Client: The target is a dehydratase from Betaproteobacteria, possibly a single domain of it: MTATTPEQSPHIKYWWEDLDIGQTRDLGTISPTREEIIAFASQFDPQPFHLSDEGGKASVFGALSASGWHTCAMAMRLMVTNFLHESSSLGSPGLESLKWTKPVYPGDVLRLQHTITEKRPMSKRPDVGLVRTVWEMFNQHGDKVLHMEGYGMFRLKSPPRSAAARVAAPEGG

The starting binder is a nanobody: QLQLVESGGGLVQAGGSMRLSCAASRNIVGYYMGWHRQAPGKQRELVAKILPDIPIYADSVKGRFTISRDNTKNTVYLQMNSLKVEDTAVYYCAAFNKMLGEDYWGQGTQVTVSS

This is the structural model for those sequences.
């Protein structure tokens, strides 16, 4: 016997309508190990200062440091596990700003927060809205290490009547 | 149509362990899979979810329950340790298609934890 679909989705907590300008969220912490830094860099950013203590020590950074792209990946993991997995997110058209503002070292405790700065409907997809978000990551000393800013796409829970009519196939057309 | 069938439920004493299985009728690679439970008189609640390989747990079960999936067998598991009487519920397997916003649910399996 197959259970029926619940009257309301228990999987989505944040629809476009639930995301308001000025909201901030603490998205938790993550800490890269030395081994994780080397493993990531070996695949995706194989520069000497990301691959060994010796390479890092010889660099202007003075120690093994994580790839900036690894810092982005760690932020994305926190975004997914503490926010996006419960949202109607459909992805993002990109980032409008990305800055690596301070190096990340093994054992750093990195805290992610986000602030919603803009929201608007998509004209070509009335059942989808845009939310502009600033994502900021800080180390254990309170220093900012990452700044990302851009739009995410989120499905509306209650799209406008004309938008619902245009996607009528799911409602039986 | 994705079909989900739970098994492994039954009666267990408090402090004991039990493993639930959820067999899917087809490939589950692209789905968020999870376990929910409903105790008598209560609303259905999330127990654990797995984003393909990243587990997320309700606070009430963190450290005691482990969710896993085996995509080659189209099966999701819930290992339940240190069971408590308040874990007594019908446990439902769920598959979530985020693109369509549609849920697929199994019929449920009863777990009864006796004191």
């Amino acid at each position: 016997m197959t259970a029926t679909t619940p009257e309301q989705s228990p999987h989505i907590k944040y629809w476009w309508e639930d995301l308001d300008i000025g909201q901030t969220r603490d998205l938790g912490t993550i800490s890269p190990t030395r081994e994780e830094i080397i493993a990531f860099a070996s695949q995706f950013d194989p520069q000497p200062f990301h691959l060994s203590d010796e390479g890092g020590k010889a660099s202007v950074f003075g120690a093994l440091s994580a790839s900036g792209w690894h810092t982005c990946a760690m932020a994305m993991r926190l975004m997914v596990t503490n926010f996006l997995h419960e949202s109607s997110s459909l992805g993002s058209p990109g980032l409008e700003s990305l800055k690596w503002t301070k190096p990340v070292y093994p054992g750093d405790v990195l805290r992610l927060q986000h602030t919603i700065t803009e929201k608007r409907p998509m004209s070509k997809r009335p059942d989808v809205g845009l939310v502009r978000t600033v994502w900021e990551m800080f180390n254990q000393h309170g220093d900012k290490v990452l700044h990302m800013e851009g739009y995410g796409m989120f499905r509306l829970k209650s799209p406008p009547r004309s938008a619902a009519a245009r996607v009528a196939a799911p409602e039986g057309g | 149509q994705l079909q989900l069938v739970e098994s492994g439920g039954g009666l267990v004493q408090a402090g004991g362990s039990m493993r639930l299985s959820c067999a899917a009728s087809r490939n589950i690679v692209g789905y968020y899979m999870g376990w929910h439970r409903q105790a008598p008189g209560k609303q259905r609640e999330l127990v654990a979810k797995i984003l393909p390989d990243i587990p997320i747990y309700a606070d009430s079960v963190k450290g005691r329950f482990t969710i896993s999936r085996d995509n080659t067998k189209n099966t999701v598991y819930l290992q339940m340790n240190s069971l408590k009487v308040e874990d007594t519920a019908v446990y439902y397997c769920a598959a979530f298609n985020k693109m369509l916003g549609e849920d697929y649910w199994g019929q449920g399996t009863q777990v009864t934890v006796s004191s």

What is the site like?

Consultant: It combines the target's N-terminal loop around His11 and Ile12, a helical surface from Arg77 to His85, the following loop through Leu90, and Arg155 on a strand. The binder's CDR1 and CDR2 face the helical surface, and CDR3 covers the rest. Numbering is sequential along each chain, without an antibody scheme. All structures and rankings are computed, and none is backed by experiment.

Client: What does isoleucine in place of Asp103 do in CDR3?

Consultant: It ranks worse than the start, our initial reference. Asp103 hydrogen-bonds to the target's His11, which an isoleucine side chain cannot do. The mutant has no reliable pose, so that explanation is an inference.

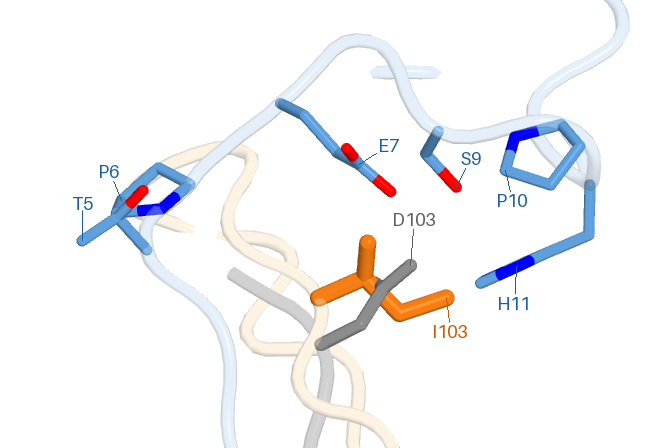
Isoleucine in place of Asp103 near the target's Pro10 and His11, with the old side chain gray, the new one orange and target residues blue. Each close-up shows one of several predicted models, with close polar atoms joined by dashes; the discussion ignores those that don't recur across predictions.

Client: And asparagine in place of Ala94, also in CDR3?

Consultant: That ranks better and becomes the reference. Both side chains only graze the target's His11, and binder Met99 loses a backbone hydrogen bond to target Arg155, so the contacts don't explain the gain.

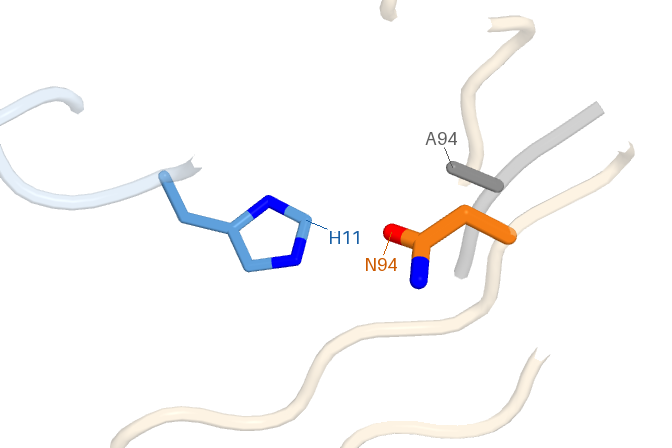
Asparagine in place of Ala94, with the target's His11.

Client: What about phenylalanine in place of Tyr32 in CDR1, with lysine in place of Leu51 in CDR2?

Consultant: The pair ranks far lower. Both original residues rest against the target's His85, and the mutant cannot be placed with confidence. Losing the hydroxyl or adding a charge there could be responsible.

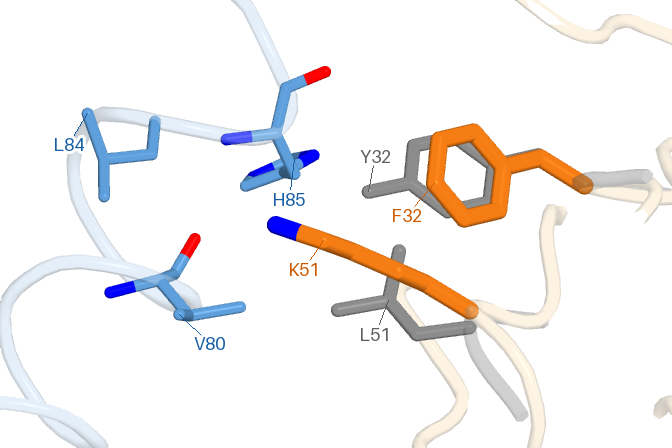
Phenylalanine in place of Tyr32 and lysine in place of Leu51, overlaid on the reference pose near target Val80, Leu84 and His85.

Client: Suppose CDR3 has valine in place of Phe96 and arginine in place of Lys98?

Consultant: This mutant ranks far worse, with no dependable pose. Phe96 lies against target His11 and Ile12, while Lys98 hydrogen-bonds to the target backbone at Leu84 and Ser87. Valine may be too short or arginine too bulky, but their effects aren't separated.

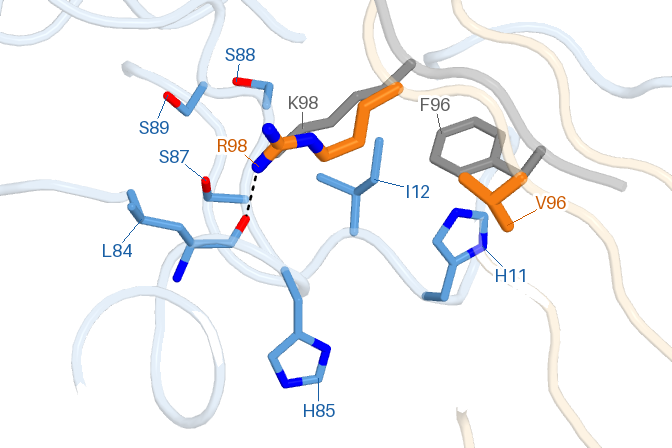
Valine in place of Phe96 and arginine in place of Lys98, near target His11, Ile12, Leu84 and Ser87.

Client: How about tyrosine in place of Phe96 and glutamine in place of Met99?

Consultant: It ranks about the same, so the reference stays. Tyrosine keeps a ring against target His11 and Ile12. Glutamine touches target Leu90 as methionine does, and adds hydrogen bonds to that residue's backbone and, through its own backbone, to target Arg155, without a net benefit.

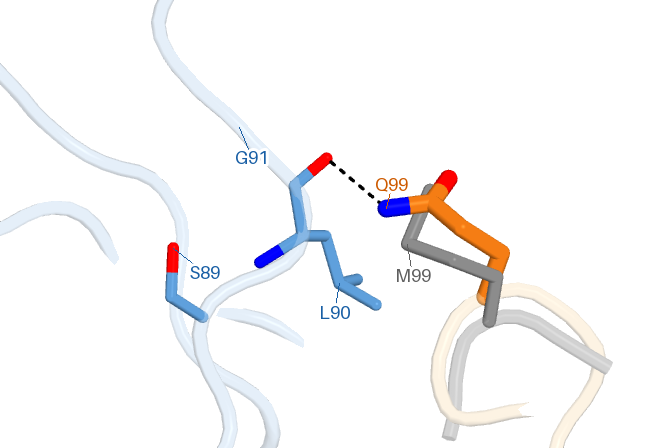
Glutamine in place of Met99, beside target Ser89, Leu90 and Gly91.

Client: And glutamate in place of Lys98?

Consultant: Glutamate ranks lower and leaves the pose uncertain. Lysine can donate hydrogen bonds to the backbone carbonyls of target Leu84 and Ser87, whereas a carboxylate would probably repel those oxygens.

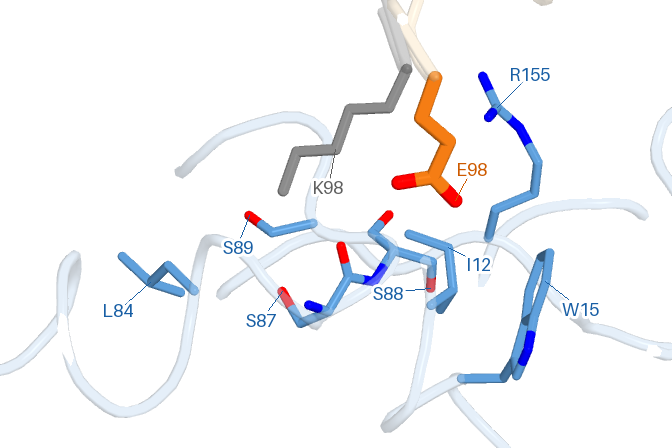
Glutamate in place of Lys98, overlaid on the reference pose near target Leu84, Ser87 and Arg155.

Client: In CDR2, what comes of asparagine in place of Ile54?

Consultant: It ranks far lower. Isoleucine nestles against target Arg77 and Thr81, and no trustworthy pose emerges for the mutant. Even polar residues offer carbon surfaces, which a hydrophobic side chain probably covers better than an amide.

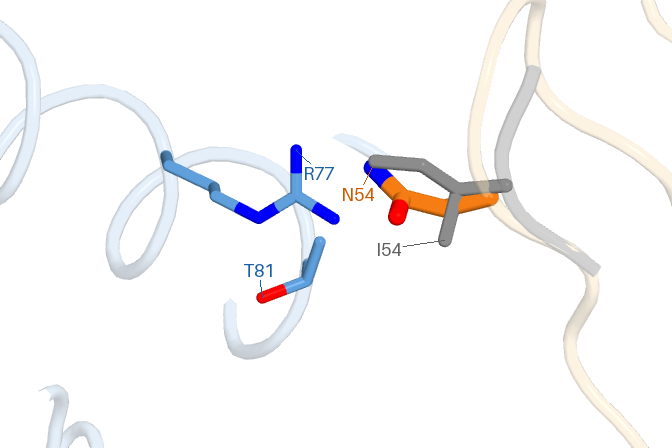
Asparagine in place of Ile54, overlaid on the reference pose beside target Arg77 and Thr81.

Client: What about tyrosine in place of nearby Ile56?

Consultant: That ranks far worse. Ile56 sits against the target's His85, where a large ring may not fit, although the mutant's placement is too uncertain to show a clash.

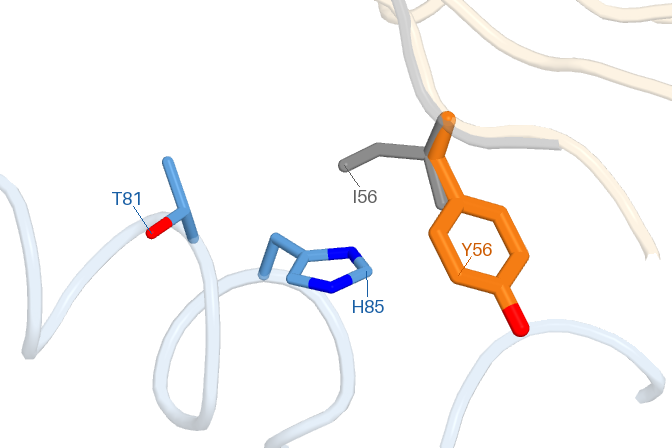
Tyrosine in place of Ile56, overlaid on the reference pose beside target Thr81 and His85.

Client: And methionine in place of Gly101 in CDR3?

Consultant: This ranks higher and is carried forward alongside Asn94. Glycine makes no lasting contact, while methionine reaches target Ile12 and Arg155, and binder Met99 regains its backbone bond to Arg155. A flexible, nonpolar side chain plausibly fills unused space.

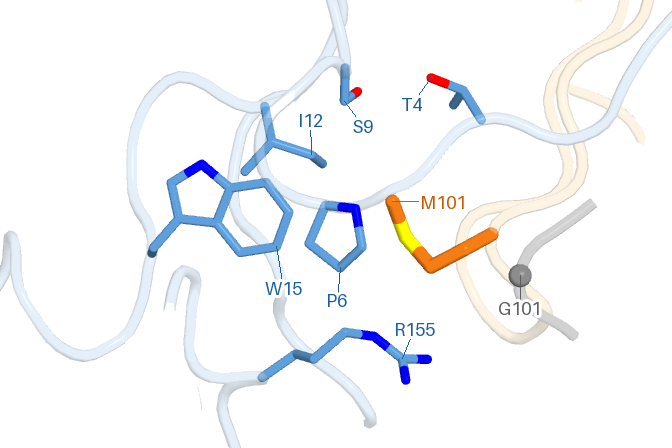
Methionine in place of Gly101, near target Ile12, Trp15 and Arg155.

Client: How does methionine in place of Leu51 fare?

Consultant: It ranks worse. Leucine contacts target His85, and methionine extends that to Val80 and Thr81, so lost contact isn't the explanation. Leucine's branched, less flexible shape may simply fit better.

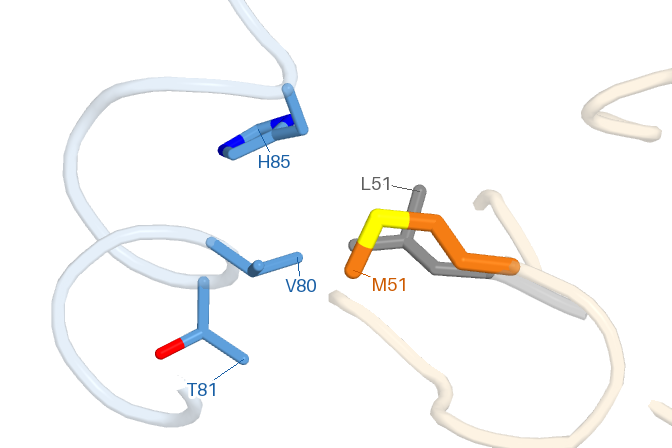
Methionine in place of Leu51, with target Val80, Thr81 and His85.

Client: What about glutamine in place of Asn94?

Consultant: The mutant ranks far lower. Asparagine only brushes the target's His11, yet lengthening it by one methylene leaves no convincing pose. Room at the base of CDR3 may be limited.

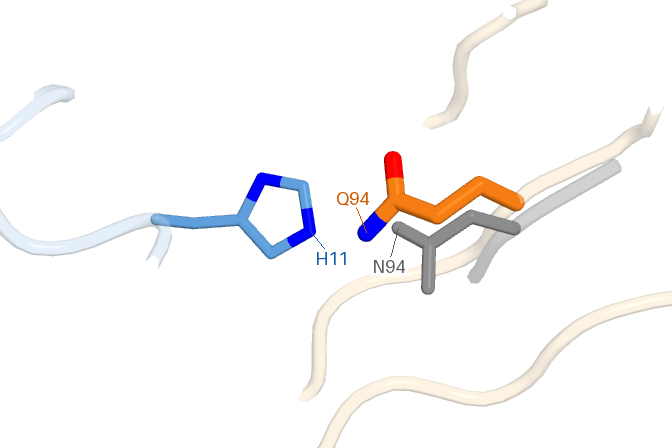
Glutamine in place of Asn94, near the target's His11.

Client: Suppose CDR2 has glycine in place of Pro52 and threonine in place of Asp53?

Consultant: Together they rank better, and both join the reference. Neither position steadily touches the target before or after, and binder Asp103 loses contact with target Thr4, so contacts give no reason. Altered loop flexibility or removal of a charge might help.

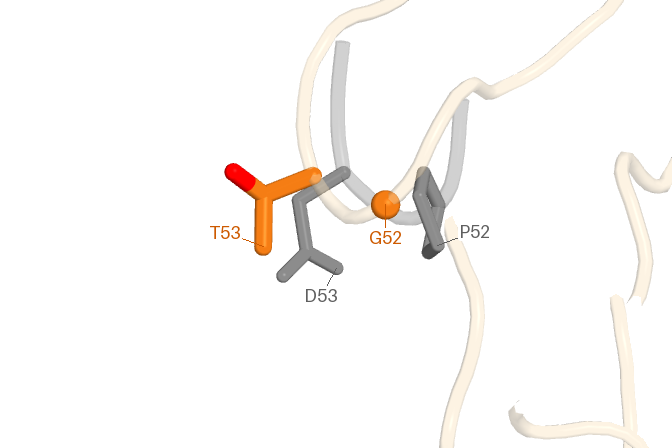
Glycine in place of Pro52 and threonine in place of Asp53, with no target residue close enough to draw.

Client: And serine in place of Leu51?

Consultant: Serine ranks far worse, without a credible pose. It is probably too small and polar to replace leucine's hydrophobic surface against the target's His85.

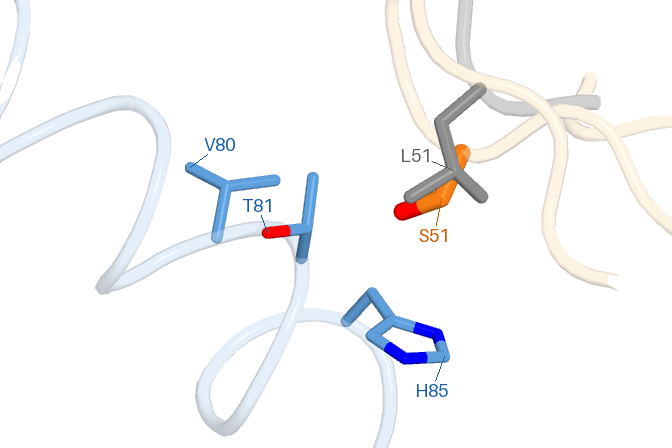
Serine in place of Leu51, overlaid on the reference pose near target Val80, Thr81 and His85.

Client: What happens in CDR3 with glycine in place of Met99 and serine in place of Leu100?

Consultant: The ranking is essentially unchanged, and neither is kept. Position 99 loses contact with target Leu90 but retains its backbone bond to target Arg155, which position 100 skims either way. Binder Lys98 also loses its bond to target Ser87. Both replaced side chains appear dispensable.

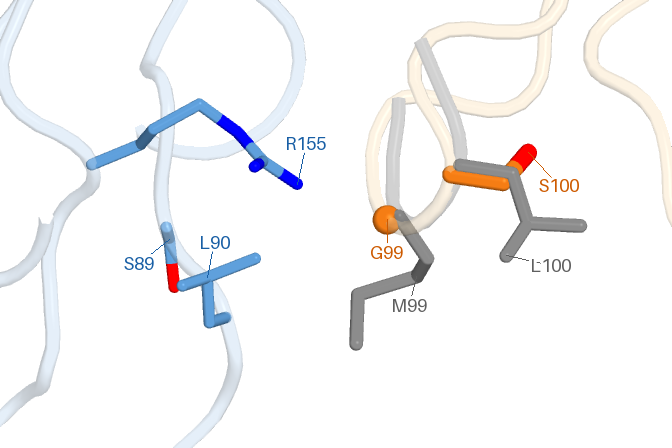
Glycine in place of Met99 and serine in place of Leu100, near target Ser89, Leu90 and Arg155.

Client: How about serine in place of Phe96?

Consultant: It ranks far lower. The ring's packing against target His11 and Ile12 dwindles to a glancing touch on His11, suggesting that this patch needs a broad side chain.

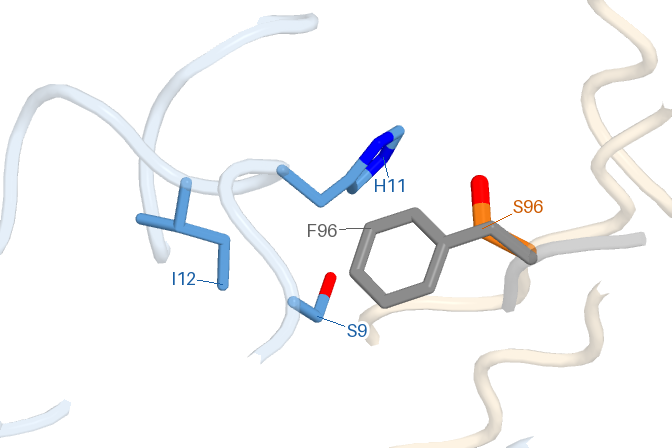
Serine in place of Phe96, with target Ser9, His11 and Ile12.

Client: And glycine in place of Met101?

Consultant: The reversal ranks worse. Methionine's contact with target Arg155 disappears, the pose shifts, and binder Met99 loses its backbone bond to that arginine. Met101 therefore seems to help seat the loop.

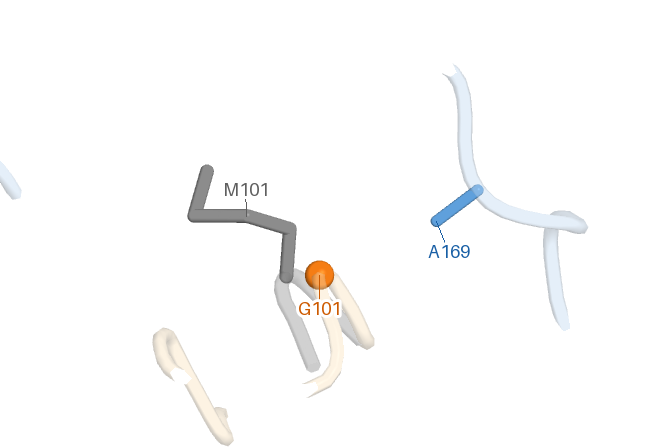
Glycine in place of Met101, with the reference binder overlaid on the new pose and target Ala169 drawn.

Client: What about glutamine in place of Asn94 with tryptophan in place of Met101?

Consultant: That combination ranks far worse. Glutamine hydrogen-bonds to target His11, and tryptophan reaches target Pro6 and Trp15 as well as Arg155. Binder Lys98 and Glu102 gain contacts too, though Met99 loses its backbone bond. These contacts explain the drop poorly. Gln94 also ranks far lower alone, so tryptophan may not be at fault.

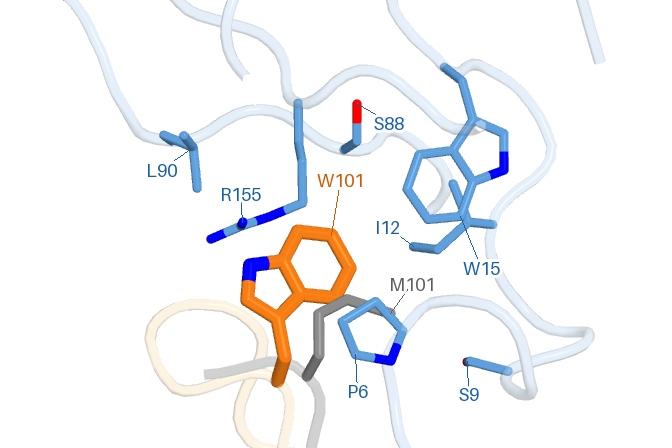
Tryptophan in place of Met101, near target Pro6, Trp15 and Arg155.

Client: Which design comes out on top?

Consultant: The one with Gly52, Thr53, Asn94 and Met101, which ranks far better than the start and has a confidently predicted interface: QLQLVESGGGLVQAGGSMRLSCAASRNIVGYYMGWHRQAPGKQRELVAKILGTIPIYADSVKGRFTISRDNTKNTVYLQMNSLKVEDTAVYYCNAFNKMLMEDYWGQGTQVTVSS

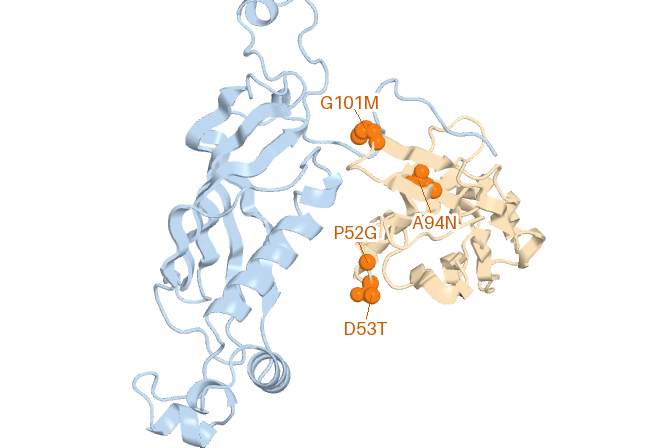
The whole final complex, with the target pale blue, the binder pale orange and side chains that differ from the start as orange spheres.

Client: So what does this target want from a binder?

Consultant: On the helical surface, the predictions favor branched hydrophobic side chains: binder Leu51 and Ile56 against target His85, and Ile54 against target Arg77 and Thr81. Binder Tyr32 and a hydrogen bond from Lys49 complete the setting around His85.

In CDR3, they favor an aromatic ring at 96 over target His11 and Ile12, lysine at 98 for the target's backbone carbonyls, methionine at 101 against target Arg155, and aspartate at 103 bonding to His11. Positions 99 and 100 look tolerant. Asn94 and the Gly52 and Thr53 pair are preferred despite little direct contact.

They disfavor small polar residues at 51, 54 or 96, methionine at 51, tyrosine at 56, glutamine at 94, negative charge at 98, glycine at 101 and isoleucine at 103. Extra contacts alone do not ensure better predicted binding.